# A minibinder for a surface of mixed charge and nonpolar character

A protein surface that mixes charged side chains with exposed nonpolar groups poses a problem of solvation. A binder gains by covering the nonpolar groups, but any polar group it strips of water needs a new partner. The target here, Restriction system protein Mrr-like N-terminal domain-containing protein, presents such a surface across its helices and loops. The binder is a 78-residue minibinder with three helices.

Target sequence: MPTIRLDEEVYAALKKLAEPFVDTPSSVIRRLLEEQGHLQKAVPVSPRKDESGPTPQAVYEEFLLKVLDEQFRGRGDKRSVTLAIVARMQKQRLLRAADLELVATGETRAENAIAWGRHALKERGLLKAHSPRGTWELTAEGRAAARKG

Starting binder sequence: SNMSPEAFAELKSLEEEAFRATYRGEALGGTEEGDRLFARADELIYRIIALIRSESPEWAGVKDMADAFPVFDEVEAQ

Backbone model:
């Protein structure tokens, strides 16, 4: 194993950048070299990690259909439905760290993706286009789709 | 309608670009470029909300995309 000697000033700087009990001097140096483009970032081995980015919108669409059908009998207020989707995904350990980050308008990325998902399902005829304000409703086609998946 | 055709065309353009930025960001999740695409989508969403709020007092309460999409539906139906 190669070794290097660092002067006290460099070593102190590395310690300031290090997270205790997580980083070594080597891991800090590797991270700095990766940030400067001198090393390729390590590719995760196989399993997806919590840091892999937000959950795709298609997953939220699937949960929206199932939650509306199973927990709201096909009709629910948008806030309650949104909270139920997030809670159900959290219980199934499907929420990622990126899903919880806030977008510029102040909601989580998950909540934003659910709104986009509702719109996409409405465009496909699976949710009603003209529901009372703040209410999301399945069409007959939407209920059928929720039960097939 | 409470929205001019020019404003609605811009709204639809912003919505399409925000969708595409999000879609590409999802494909590049966990990377610096993915993060930039999500930041771009955030900027576009903010602009969508600002545009809607500026077009009519009836939409002053629109705060996020869950509020904004019904406005798209209302204007399209007119």

All structures and outcomes described here are computed rather than measured, and real binding may differ. Each design applies edits to the baseline, which is the best binder so far and initially the starting sequence.

## Helix 2 and the preceding loop

The edit D42N changes a helix 2 aspartate that rests against target V103 and forms a salt bridge with target R109. The prediction is a far worse binder, and the baseline stands. No reliable pose emerges, so the new contacts are unknown. Asparagine keeps the shape of aspartate without its charge, which suggests that the carboxylate matters.

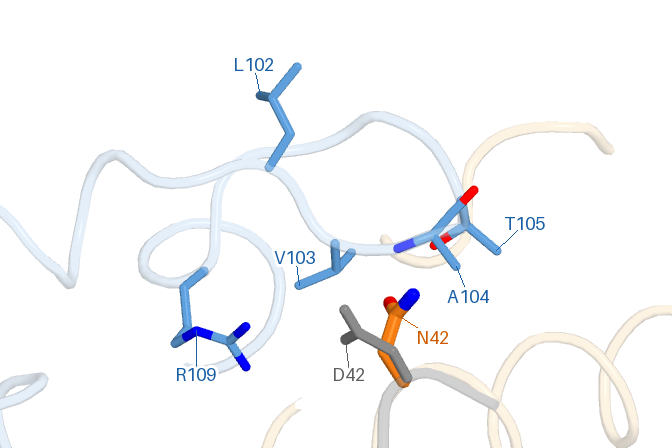
D42N is laid onto the earlier design's pose near target V103, A104 and R109, with the old side chain gray, the new one orange and target residues blue. Throughout, dashed lines are the polar contacts of just the one model drawn; the text goes by what most predictions agree on, which may be fewer bonds.

G29S and K63D alter loop residues at the fringe of the interface, where binder G29 grazes target S52 and G53, and binder K63 grazes target T105. Following these edits, the target is expected to be bound less well than by the baseline. Binder S29 gains a hydrogen bond to the target S52 backbone, while binder Y46 and I49 meet target A104 and T105, respectively. These added contacts do not explain the loss, and neither edit is kept.

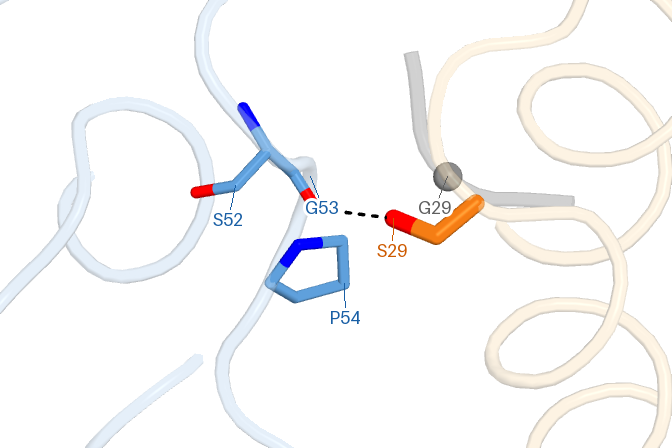
G29S is shown beside target S52, G53 and P54.

F38Q and D42L replace a ring lying against target P54 and R109, and the aspartate that meets target V103 and R109. Against the target, this form is predicted to perform far worse than the baseline. It cannot be placed with confidence. Loss of the carboxylate is again a plausible cause, although the glutamine may contribute.

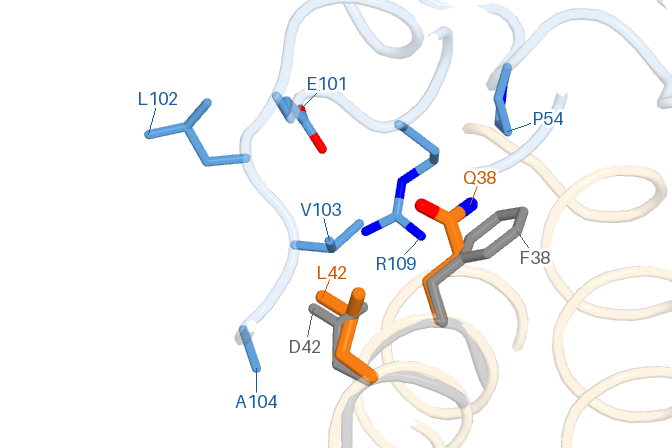
F38Q and D42L are laid onto the earlier design's pose near target P54, V103 and R109.

## Helix 3 and the basic patch

P70D puts an acid in place of a helix 3 proline that has no lasting contact with the target. Incorporating it is predicted to boost affinity, and this design becomes the baseline. Binder D70 forms a salt bridge with target K78 and lies against target R133. The binder A66 backbone also gains a hydrogen bond to target K78, and binder E76 pairs with target K122. Complementary charge probably helps, and removing a proline may also steady the helix.

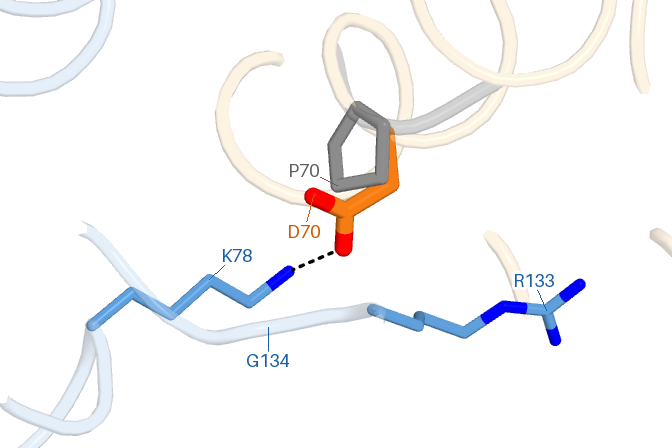
P70D is shown with target K78, R133 and G134, with the old binder laid onto the new pose.

## Aromatic and nonpolar contacts across the helices

F38Y adds a hydroxyl to the ring that leans on target P54 and R109. As modelled, this design binds about as strongly as the baseline, which stays in place. Tyrosine keeps the same partners, so the hydroxyl seems to add little in this setting.

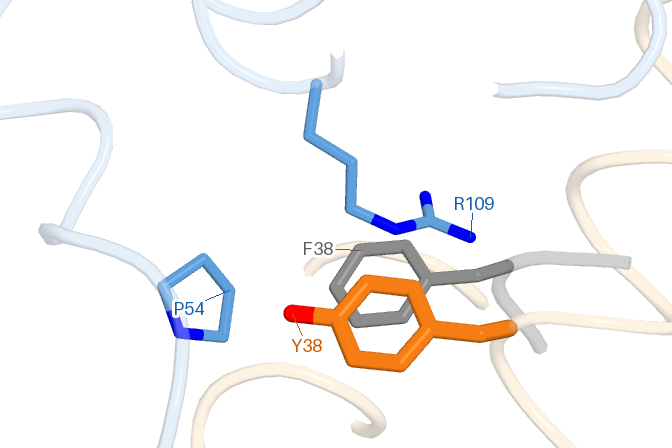
F38Y is shown against target P54 and R109.

E15D and F19L shrink helix 1 side chains that both rest on target W116. The prediction is a roughly neutral change, and the pair is not adopted. Binder L19 still lies against the tryptophan, whereas binder D15 only skims target W116 and H119. This part of helix 1 appears tolerant, although opposing effects could be cancelling.

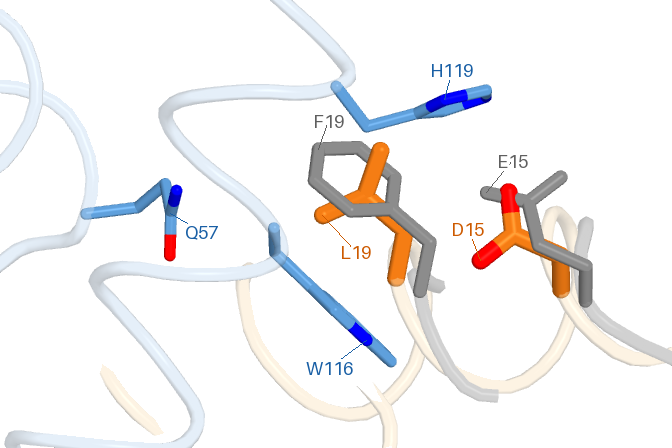
E15D and F19L are shown with target Q57, W116 and H119.

M65Q replaces a helix 3 methionine that also presses against target W116. With this edit, the target is expected to be bound far less well than by the baseline. Binder Q65 hydrogen-bonds to target N112 and contacts target A115 and W116. Elsewhere, gains include a salt bridge from binder D64 to target R79, while binder E76 loses its bridge to target K122. The likely cost is removing water from an amide where a nonpolar side chain sat, a price that new contacts need not repay.

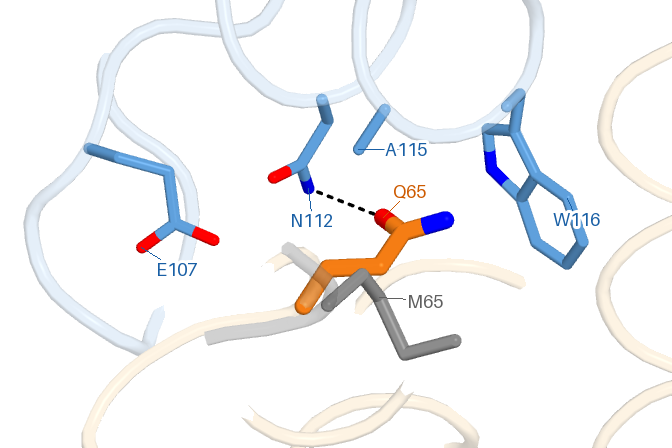
M65Q is shown among target N112, A115 and W116.

D67E lengthens a helix 3 acid paired with target K78, and F69N removes a nearby ring that covers target A115, W116 and H119. This form is predicted to perform far worse than the baseline. The pose shifts, binder E67 scarcely reaches target K78, and binder N69 trades the ring's packing for a hydrogen bond to the target A115 backbone. The lost salt bridge, the lost nonpolar cover or both could be responsible.

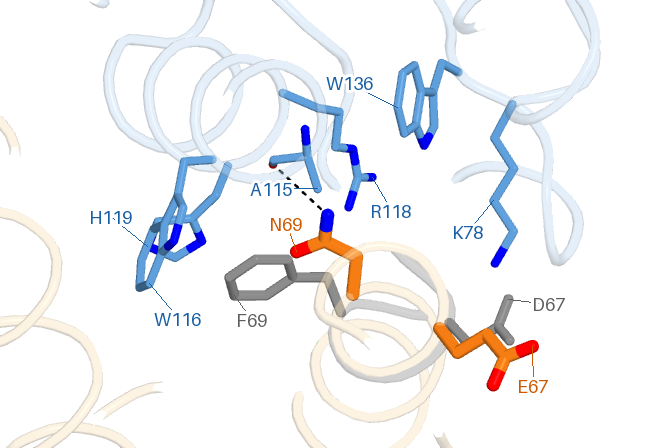
D67E and F69N are shown with target K78, A115, W116 and H119.

## The flanks of the interface

K63N changes the loop lysine that brushes target T105, while D70Y replaces the acid engaging target K78 and R133. Incorporating both is predicted to reduce affinity sharply, so the baseline holds. Binder N63 remains peripheral. Binder Y70 lies along target R133 and G134 and hydrogen-bonds to the latter's backbone, but target K78 loses both this salt bridge and its hydrogen bond to binder A66. That disruption is a plausible cause, though the edits are not separated.

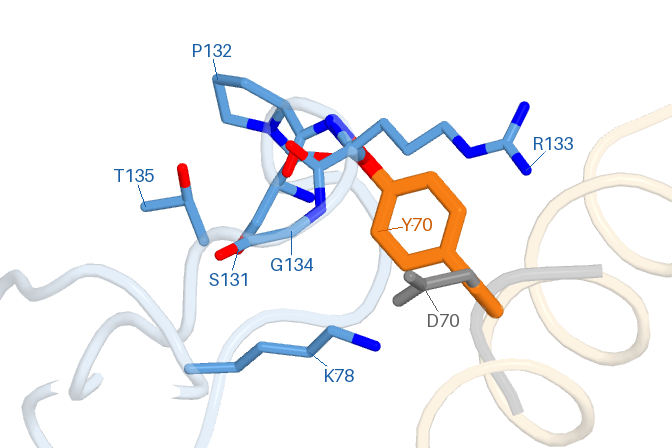
D70Y is shown beside target K78, R133 and G134.

E26V replaces a helix 1 glutamate that touches target P56 and hydrogen-bonds to the target Q57 backbone. As modelled, this design binds more strongly, and it becomes the baseline. Binder V26 nestles against target P54 and P56, whose nonpolar rings probably suit valine better than a charged group. Binder E15 and F19 also gain contacts with target H119 and A120, respectively, while binder D42 loses touch with target V103.

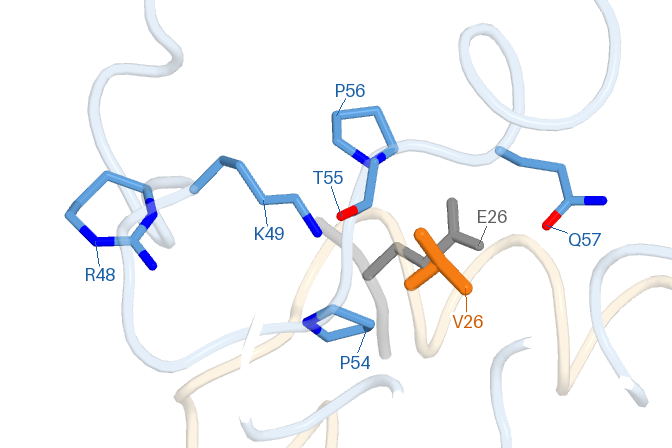
E26V is shown with target P54, P56 and Q57.

F38A removes the ring that meets target P54 and R109. The change is predicted to be about neutral and is not kept. Binder A38 makes only a glancing contact with target R109, so the ring apparently contributes less than its packing suggests.

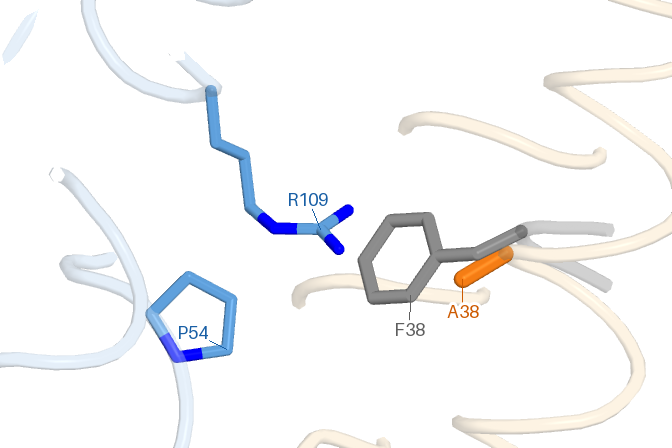
F38A is shown near target P54 and R109.

T31S alters a loop threonine with no persistent target contact, and F38Y again modifies the ring beside target P54 and R109. Following these edits, the target is expected to be bound far less well than by the baseline. Binder S31 makes no steady contact and binder Y38 keeps the ring's partners, so the contacts offer no explanation. F38Y alone is neutral on an earlier baseline, leaving T31S, the combination or the changed background as possible causes.

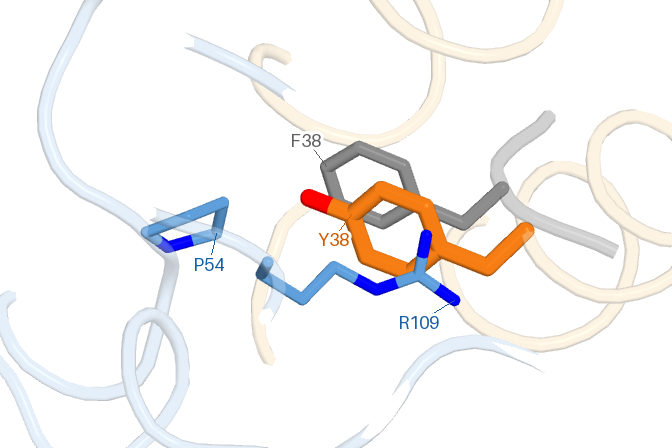
F38Y is shown with target P54 and R109.

## Close contacts with target helix and loops

F69Y adds a hydroxyl to the ring seated on target A115, W116 and H119. Against the target, this form is predicted to perform worse than the baseline. Tyrosine retains those partners, but helix 1 loses contacts with target H119 and A120 as other binder residues gain them with target V103, T105 and E107. The hydroxyl may be awkward to accommodate at a position that prefers a nonpolar group.

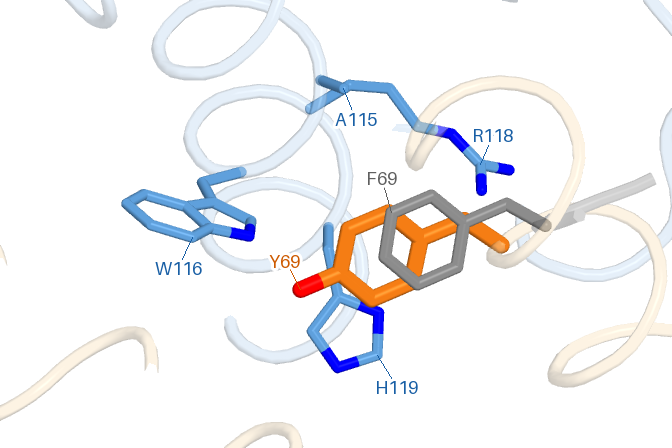
F69Y is shown among target A115, W116, R118 and H119.

D42P replaces the helix 2 aspartate, which in this baseline rests against target A104. Incorporating proline is predicted to reduce affinity greatly. Binder P42 hardly reaches target A104, and binder F19 loses contact with target A120. Like the other replacements here, proline removes the carboxylate. It also lacks a backbone NH and may distort the helix.

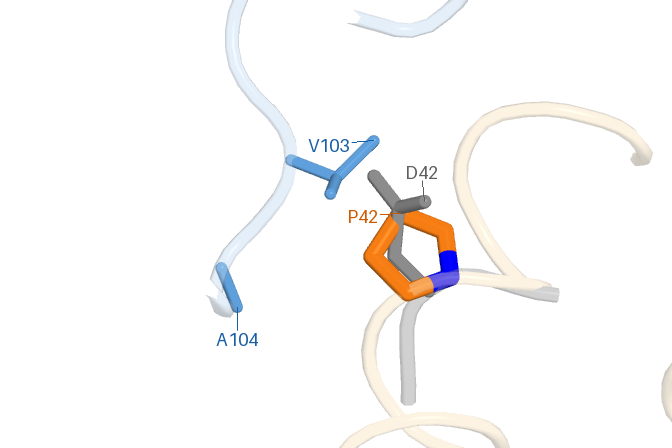
D42P is shown near target V103 and A104, with the old binder laid onto the new pose.

G30D gives a side chain to a loop glycine that lightly touches target S52 and G53. As modelled, this design binds more weakly than the baseline and is set aside. Binder D30 settles against target S52, but binder E15, F19 and T22 lose packing with target H119, A120 and W116, respectively. Glycine may permit a loop shape that helps seat helix 1.

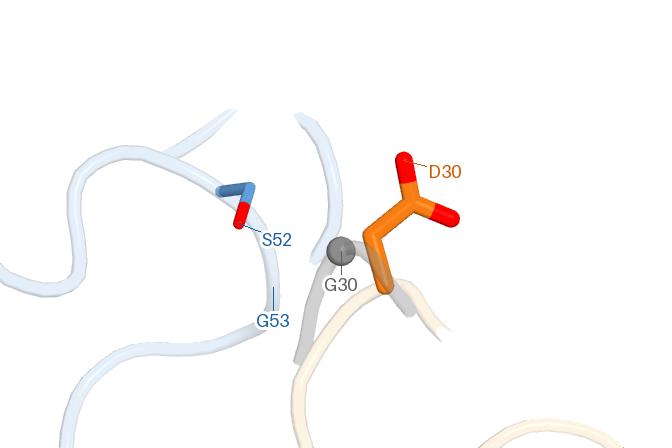
G30D is shown beside target S52 and G53.

## The tryptophan's surroundings and the charged rim

F19R replaces a helix 1 ring touching target W116, H119 and A120, while Y46L replaces a helix 2 tyrosine with no stable target contact. The prediction is a better binder, and both edits enter the baseline. Binder R19 keeps contact with target W116, and binder L46 reaches target A104. Binder D42 regains target V103 and hydrogen-bonds to the target A104 backbone. A closer fit of helix 2 against this loop may explain the gain, but neither edit can be credited alone.

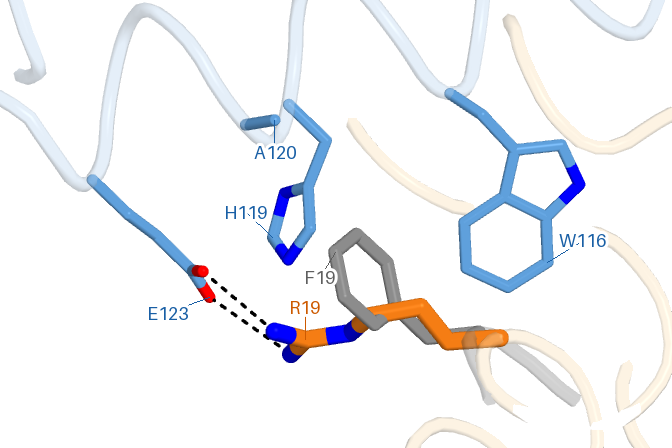
F19R is shown with target W116, H119, A120 and E123.

E15I changes a glutamate lying on target W116, and D64N neutralizes a loop aspartate that pairs with target R79 but sits near the like charge of target E107. Following these edits, the target is expected to be bound about as well as by the baseline, which is retained. Binder I15 still meets the tryptophan, while binder N64 merely brushes target T105 and E107. Binder D67 also loses its bridge to target R79. Lost attraction and relieved repulsion may roughly balance.

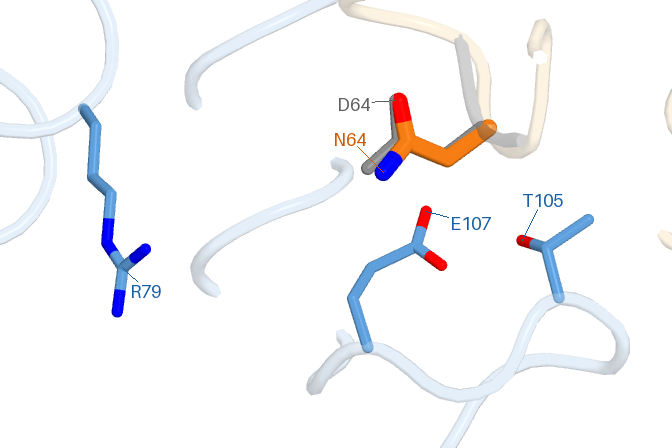
D64N is shown near target R79, T105 and E107.

D70E lengthens the acid that pairs with target K78 and lies against target R133. This form is predicted to perform on a par with the baseline and is not adopted. Binder E70 preserves both interactions and adds a hydrogen bond to the target G134 backbone, but binder A66 loses target K78 and binder D64 loses its bridge to target R79. Charge seems to matter more here than length.

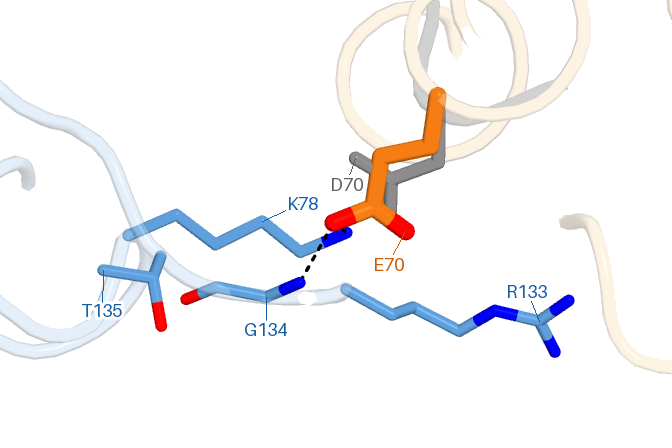
D70E is shown with target K78, R133 and G134.

## The interface as a whole

The best design carries F19R, E26V, Y46L and P70D. It is predicted to bind far better than the starting binder, and its interface is modelled with confidence.

Final binder sequence: SNMSPEAFAELKSLEEEARRATYRGVALGGTEEGDRLFARADELILRIIALIRSESPEWAGVKDMADAFDVFDEVEAQ

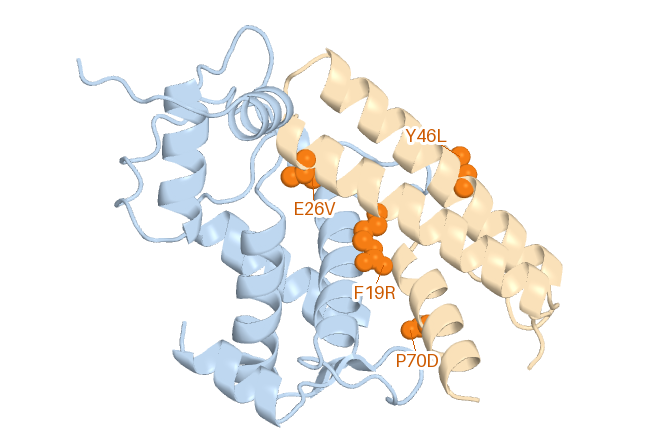
The whole final complex shows the target in pale blue and the binder in pale orange, with side chains that differ from the start as orange spheres.

The predictions favor nonpolar cover around target W116, supplied by binder M65 and F69, with acids alongside. Binder D67 and D70 pair with target K78, while binder D73, E74 and E76 serve the group formed by target R118, K122 and R133. Either aspartate or glutamate suits binder position 70. Elsewhere on the binder, the predictions favor a small nonpolar side chain at 26, facing the target prolines, and aspartate at 42, facing target V103 and A104. Binder R19 and L46 are supported as a pair, and positions 15 and 38 appear more permissive, depending on the accompanying edits.

The changes to avoid, on these predictions, are polar replacements at binder positions 65 and 69, loss of the acid at 42 or 70, and edits to the loop at 29 to 31, where only G30D is tested alone. An added hydrogen bond is a poor reason to give up nonpolar packing or a well-placed charge around target W116 and K78.